# Fitting a minibinder to a MaoC-like domain

How do you grip a surface that mixes greasy side chains with charges of both signs? That is the problem posed by this MaoC-like domain-containing protein from Clostridiaceae. Its strands display valines close to lysines, arginines and glutamates, and its chain ends in an acidic tail.

The target sequence: MAEKKVFHIGDRASFSKTISESDVYAFAGITGDFNGLHMNAEFARHTRYGKRIVHGNIPASFISTAMGMSLPGPGAIFVDQSTKFLKPVYYNDTITANIQLIEARTKGEFYVCTIKGECRNQHGEIVIVSVCHEMISMDEVEIVQDDDED

The starting design, a helical minibinder of 91 residues: MDEEDIREYLEYLRRKKREAAESGDEDAVRAILAQIRVMKEAAEVPASDPQDREVLRAIADLLFDEIKSKYPEYYDEELEEFHRRAARALQ

A model of the two together, with the target as the first chain:
């Protein structure tokens, strides 16, 4: 009746959101990170950024959103993640996370997926790159494996 | 010159993948294969698209660091030099 989602190596997904001041304040409240660089406009005015920057993990979490909602989707669990923060993100920037499935292996009744990701701002500038490993049950999805000819 | 650096890196990566496969180290095979796939994609991005090349270079750096730290049996100084030249070719 209902069929599992089917993915292929090379499949992509994305998530996009404008990061508001209220988002930054909520994130600070959840995490306890009230660093003046993010929160104190007068402090930030005197830095090389000239104004407040958002917490790096806010846009980085958009990669997690794309993975958990779309590729491989619900039921996916982080194994690990490596992230580089390349450029600052400012209040009211619109950040788009783009991800791609680049490899998968079976481990018991699970797939372990290797997913590359990037975040870009509204000007097309790359602000984040990431490599993630995510685990998902074969009961939830099917991943079509390439023949390993390479 | 730039295409040669990427091609040589791919050739060396394929050698390391074969070594891992012969040892039955499937996790290492998958890590090396991920790098091969990223480098193949990077070779197809034209120099006129520098942002996509920058993304793929940065991803390749992360995957190289993974091989070096998690699968040191397949890391050597020659692999690092091939990676360094290929990464420079993408800049």
């Amino acid at each position: 009746m209902a069929e599992k989602k089917v993915f292929h190596i090379g499949d992509r997904a994305s998530f996009s959101k404008t990061i508001s001041e209220s988002d930054v304040y909520a994130f600070a409240g959840i995490t306890g990170d009230f660093n003046g660089l993010h929160m104190n406009a007068e402090f930030a005015r005197h830095t090389r950024y000239g104004k407040r920057i958002v917490h790096g993990n806010i846009p980085a979490s958009f990669i997690s959103t794309a993975m958990g909602m779309s590729l491989p989707g619900p039921g996916a669990i982080f194994v690990d993640q490596s992230t580089k923060f390349l450029k600052p993100v400012y209040y009211n920037d619109t950040i788009t996370a783009n991800i791609q499935l680049i490899e998968a292996r079976t481990k018991g009744e699970f797939y372990v997926c290797t997913i590359k990701g990037e975040c870009r701002n509204q000007h097309g500038e790359i602000v984040i790159v990431s490599v993630c490993h995510e685990m998902i049950s074969m009961d939830e999805v099917e991943i079509v494996q390439d023949d390993d000819e390479d | 010159m730039d295409e040669e650096d990427i091609r040589e890196y791919l050739e060396y990566l394929r050698r390391k993948k074969r070594e891992a496969a012969e040892s039955g180290d499937e996790d290492a095979v998958r890590a090396i294969l991920a790098q091969i796939r990223v480098m193949k994609e990077a070779a197809e991005v034209p120099a006129s698209d520098p942002q996509d090349r920058e993304v793929l270079r940065a991803i390749a750096d992360l995957l190289f660091d993974e091989i070096k730290s998690k699968y040191p049996e397949y890391y050597d100084e020659e692999l690092e030099e091939f990676h360094r030249r290929a990464a420079r070719a993408l800049q």

All the structures and binding effects here come from computation, not measurement. Every mutation is in the binder, and each mutant is built on, and compared with, the best design so far.

## The acidic tail and the charged strands

Q: Does Lys17Arg + Val29Tyr make the binder less sticky toward the target?

A: No, it is predicted to become stickier. Lys17 rests against the target's Asp150, whereas Arg17 forms salt bridges with both Asp148 and Asp150. Tyr29 hydrogen-bonds to Asp148, where valine had no steady contact, and the binder's Arg14 also picks up Asp150. A better hold on the tail plausibly explains the gain, and both mutations carry forward.

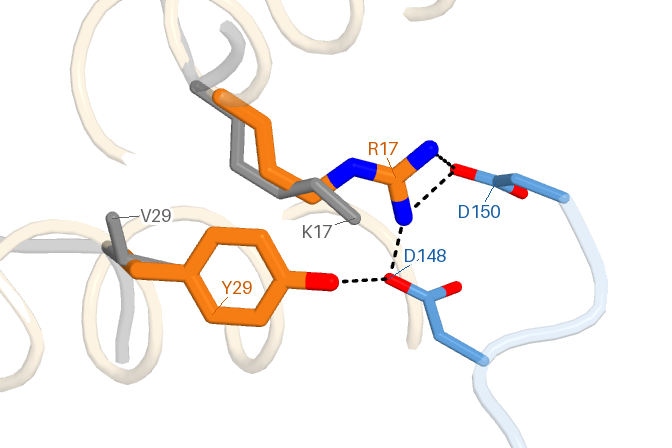
Lys17Arg + Val29Tyr, with old side chains in gray, new ones in orange, and the target's Asp148 and Asp150 in blue. These views use one predicted model apiece and draw its polar contacts as dashes; the description keeps to bonds found in a majority of the models.

Q: What happens to binding in the Asp27Phe + Asp52Tyr mutant?

A: It is predicted to go down. Phe27 lies against the target's Arg105 and Lys107, and Tyr52 hydrogen-bonds to its Arg12 and Lys116. These contacts apparently cannot replace the aspartates' salt bridges to target Arg105 and Arg120, so both aspartates stay.

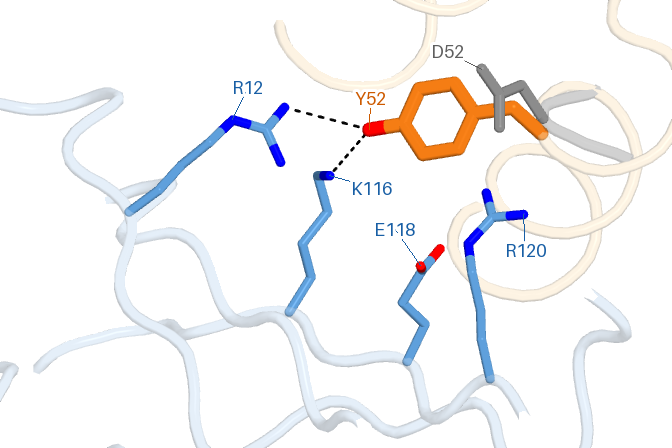
Asp52Tyr beside the target's Arg12, Lys116, Glu118 and Arg120.

Q: Would Gln51Ala + Glu54Gln + Ala86Val be a gain or a loss for binding?

A: Neither one, by the prediction. Position 51 trades hydrogen bonds with the target's backbone for packing against its Ile126, which Gln54 also reaches. Binder position 86 has no steady contact either way. The mutant is set aside.

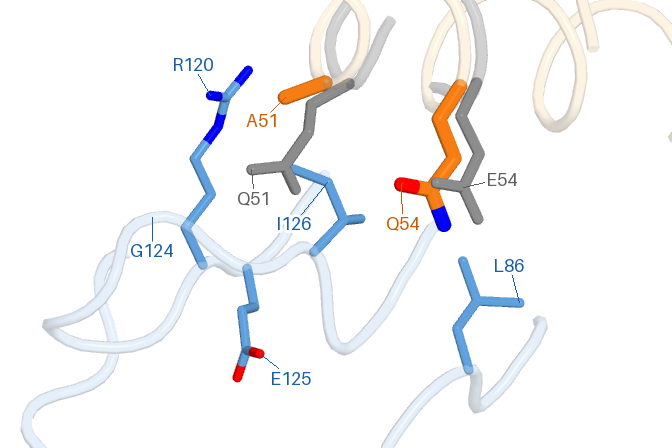
Gln51Ala + Glu54Gln near the target's Leu86, Gly124 and Ile126.

Q: Does Arg17Leu + Glu26Ser reduce the binder's affinity?

A: Yes, it sharply reduces the predicted affinity. Leu17 still touches the target's Asp150 but cannot form arginine's salt bridges. Since Glu26 only grazed the target, the lost positive charge is the likelier cause. Neither mutation is kept.

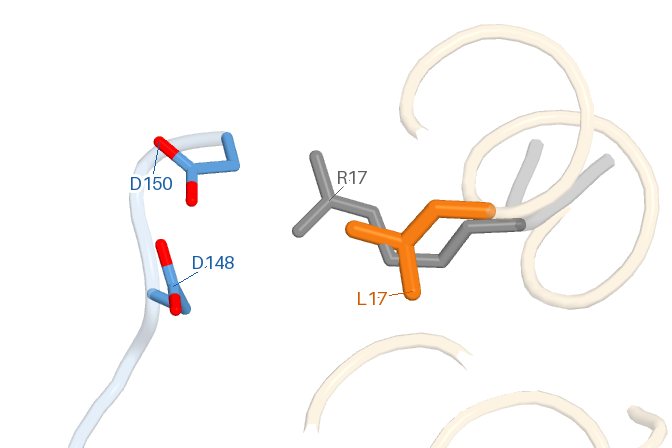
Arg17Leu with the target's Asp148 and Asp150.

## The valine patch and the strand around Glu103

Q: What happens to affinity when Tyr29Phe + Val38Phe + Leu62Asn is introduced?

A: Computed affinity falls steeply, and the mutant is dropped. It cannot be placed reliably on the target, so the only clues are the old contacts. Leu62 sat against the target's Ser82, Lys84, Val129, Ser130 and Val131, a patch that polar asparagine may suit poorly. Phe29 also lacks tyrosine's hydrogen-bonding hydroxyl, and Phe38 adds bulk.

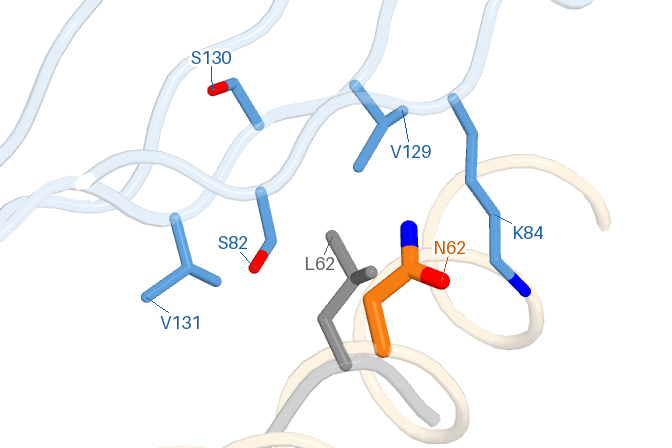
Leu62Asn, laid onto the earlier design's pose, with the target's Ser82, Lys84 and Val129 to Val131.

Q: If we make Glu26Tyr + Leu33Lys, do we lose affinity?

A: No, modelled affinity is about the same. Lys33 keeps leucine's contact with target Glu103 and adds salt bridges to Glu103, Asp146 and Asp148. Meanwhile the binder's Arg37 shifts from target Ile9 and Glu103 toward Ile102 and Asp146, perhaps offsetting any benefit. Position 26 remains peripheral, and neither mutation is adopted.

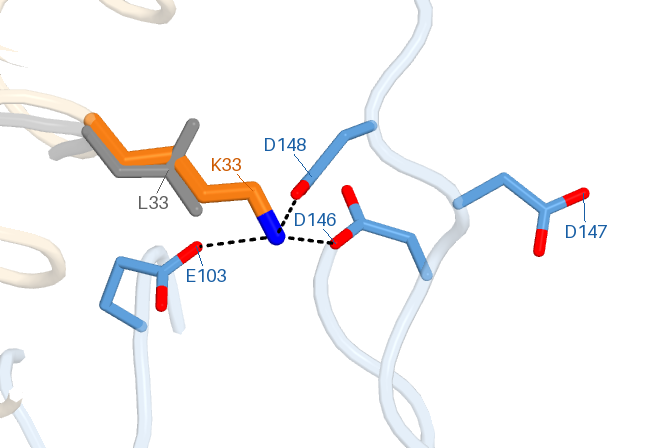
Leu33Lys with the target's Glu103 and Asp146 to Asp148.

Q: With Arg30His + Leu33Arg + Gln51Ala, does the binder become less sticky?

A: No, it is expected to be stickier, and this becomes the best design so far. His30 hydrogen-bonds to and packs against target Glu103, while Arg33 takes over Arg30's salt bridge to that residue. The binder's Arg37 and Lys40 gain contacts with the tail, and Ala51 gives up glutamine's hydrogen bonds. The rearrangement around Glu103 may be what helps, though no single mutation can take the credit.

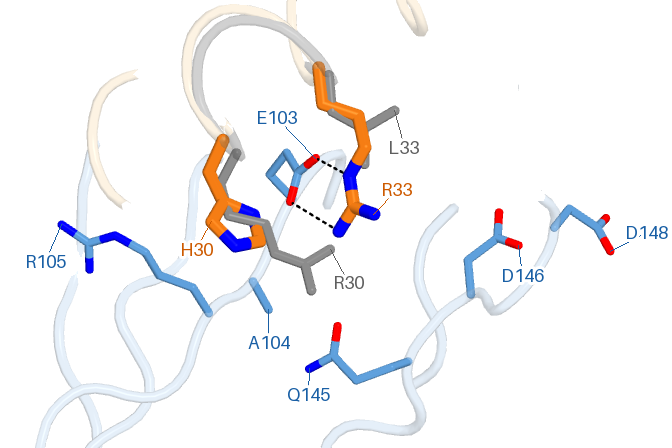
Arg30His + Leu33Arg near the target's Glu103, Arg105, Asp146 and Asp148.

Q: What happens to binding with Arg17Lys + Asp52Glu?

A: It is predicted to stay put. Lys17 loses arginine's hydrogen bond to the backbone of target Asp150 but remains positive, which may be enough near an acidic tail. Glu52 preserves the salt bridge to target Arg120, despite approaching the like-charged Glu118. The best design so far is unchanged.

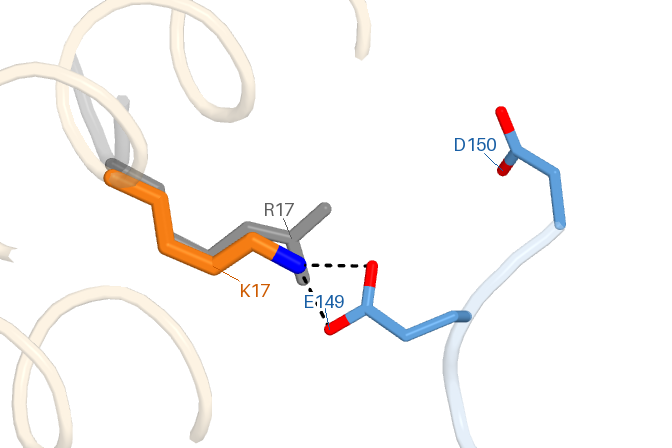
Arg17Lys with the target's Glu149 and Asp150.

Q: Would His30Arg + Val38Tyr be a gain or a loss for binding?

A: A large predicted loss, so the mutant is discarded. Arg30 regains its salt bridge to target Glu103, while the binder's Arg33 stops packing there. Tyr38 presses on target Lys116, which valine only brushed, and the binder's Glu41 loses its salt bridges to Lys116 and Arg12. The ring may disrupt those pairs, or the arginines may crowd each other.

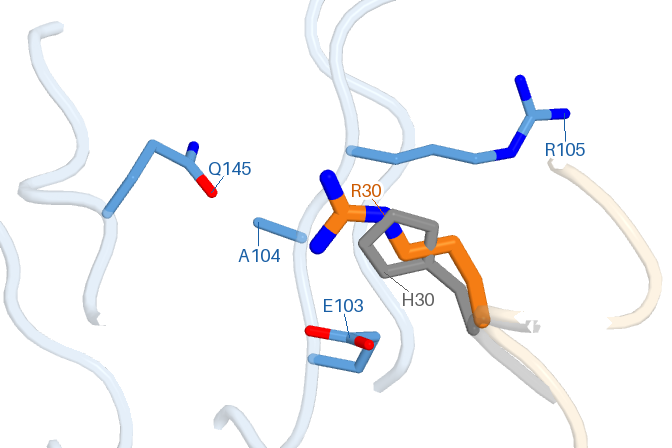
His30Arg beside the target's Glu103, Arg105 and Gln145.

## Along the strands and out to the tail

Q: Does Ala58Val + Ile59Leu reduce affinity for the target?

A: No, it leaves predicted affinity about as it is. Val58 reaches beyond target Val129 to Lys84 and Leu86. Leu59 stays on target Lys116 and swaps Val131 for Val129. Modest nonpolar changes seem tolerated here, but these are not carried forward.

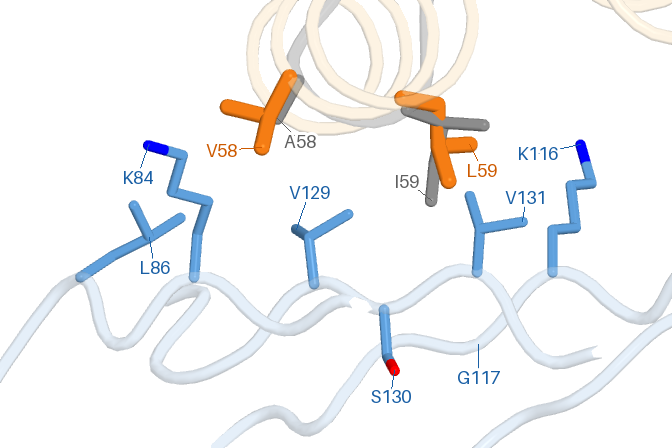
Ala58Val + Ile59Leu with the target's Lys84, Leu86, Lys116, Val129 and Val131.

Q: What happens to affinity when Arg14Leu + Ala51Glu is introduced?

A: Computed affinity holds steady. Leu14 replaces a salt bridge to target Asp150 with simple packing, and Glu51 settles against target Ile126. That particular bridge therefore looks dispensable. The mutant is not adopted.

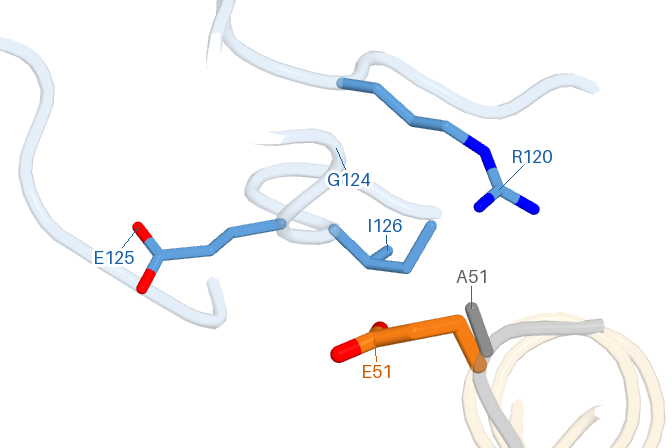
Ala51Glu near the target's Arg120, Glu125 and Ile126.

Q: If we make Glu3Lys + Arg33Leu + Ala58Gly, do we lose affinity?

A: No, affinity is expected to be kept. Leu33 still lies against target Glu103 without the salt bridge, Gly58 loses most of alanine's contact with target Val129, and position 3 has no steady partner. Charge at position 33 appears optional. The best design so far stands.

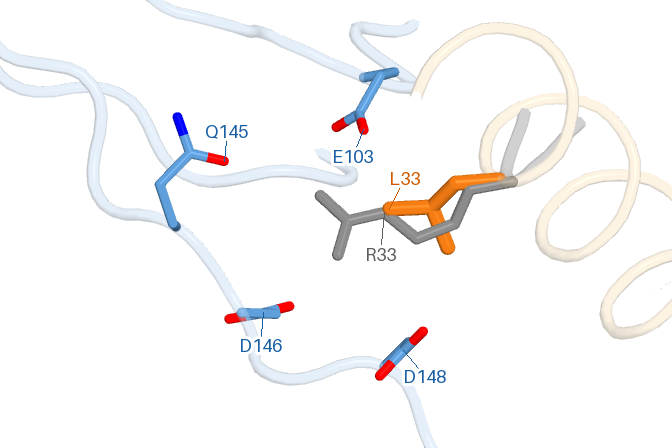
Arg33Leu with the target's Glu103, Asp146 and Asp148.

Q: Does Arg14Val + Glu26Lys + Lys40Ala leave the binder less sticky?

A: Yes, it is modelled as less sticky and is dropped. Positions 14 and 40 both lose their salt bridges to target Asp150, while position 26 still only skims target Arg105. Because replacing Arg14 was tolerated earlier, losing Lys40, or both bridges together, is the likelier cause.

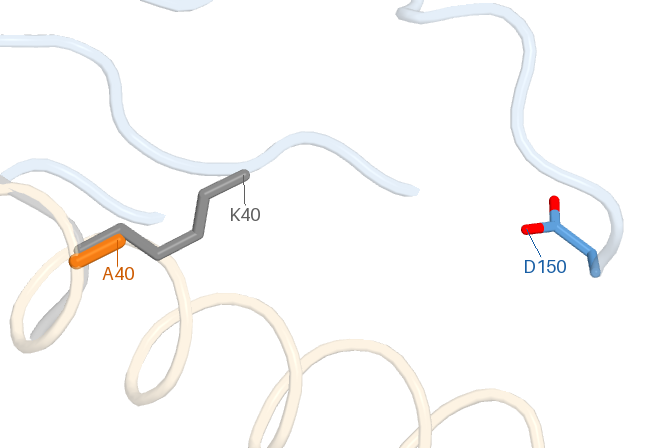
Lys40Ala with the target's Asp150.

Q: What happens to binding in the Arg33Ile + Ala51Ile + Leu62Val mutant?

A: Predicted binding goes far down, and the mutant is rejected. The shorter Val62 keeps target Lys84 and Val131 but no longer reaches Ser82, Val129 or Ser130. Ile33 gives up the bridge to target Glu103, Ile51 meets target Ile126, and some tail contacts disappear. Positions 33 and 51 have accepted varied side chains, so suspicion falls mainly on Val62.

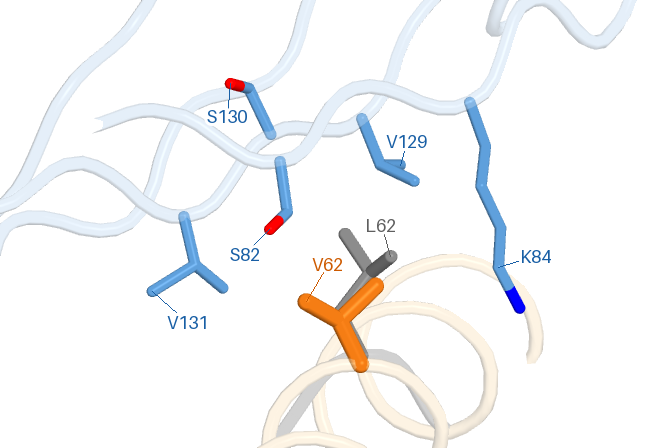
Leu62Val with the target's Ser82, Lys84 and Val129 to Val131.

Q: Would Lys40Arg + Glu66Leu be a gain or a loss for binding?

A: A predicted loss, so neither is kept. Although still positive, Arg40 does not hold target Asp150, and the binder's Arg14 loses its bridge there too. Leu66 cannot make glutamate's hydrogen bond to target His133. Either mutation could be responsible.

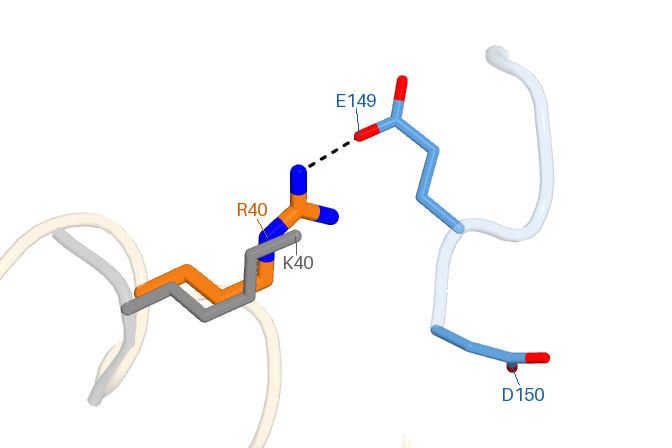
Lys40Arg with the target's Glu149 and Asp150.

## What this target wants

The best design overall is predicted to bind better than the start, with a confidently modelled interface. It carries Lys17Arg + Val29Tyr + Arg30His + Leu33Arg + Gln51Ala.

Its sequence: MDEEDIREYLEYLRRKRREAAESGDEDAYHAIRAQIRVMKEAAEVPASDPADREVLRAIADLLFDEIKSKYPEYYDEELEEFHRRAARALQ

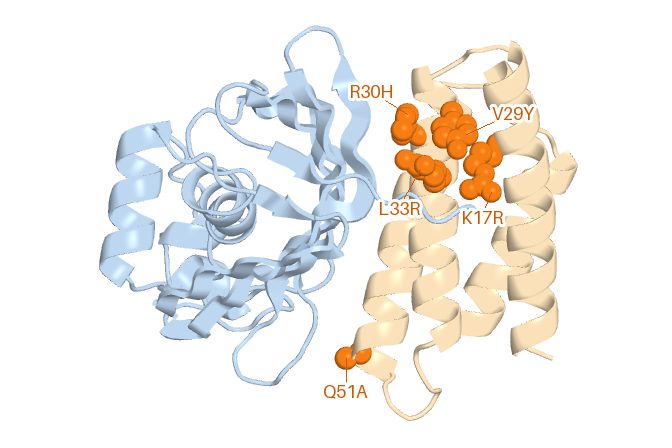
The whole final complex, with the target in pale blue, the binder in pale orange, and side chains that differ from the start as orange spheres.

The predictions favor a nonpolar face on the binder's third helix: Val55, Ile59, Leu63 and especially Leu62, whose reach spans the patch around target Val129 and Val131. Around that face they favor complementary polar groups. The binder's Asp27, Glu41 and Asp52 meet basic residues, its Glu66 meets target His133, and its Lys70 meets target Asp80.

Toward the target's Glu103 and acidic tail, they favor His30, Arg37, Lys40 and a positive side chain at binder position 17. Tyr29 arrived with a gain but has no steady contact in the final model, and positions 33 and 51 look permissive.

Because the mutations always came in groups, the warnings are inferences. The predictions argue against shortening Leu62 or making it polar, placing aromatic rings at positions 27, 38 or 52, removing the charge at 17, and replacing Lys40 or Glu66.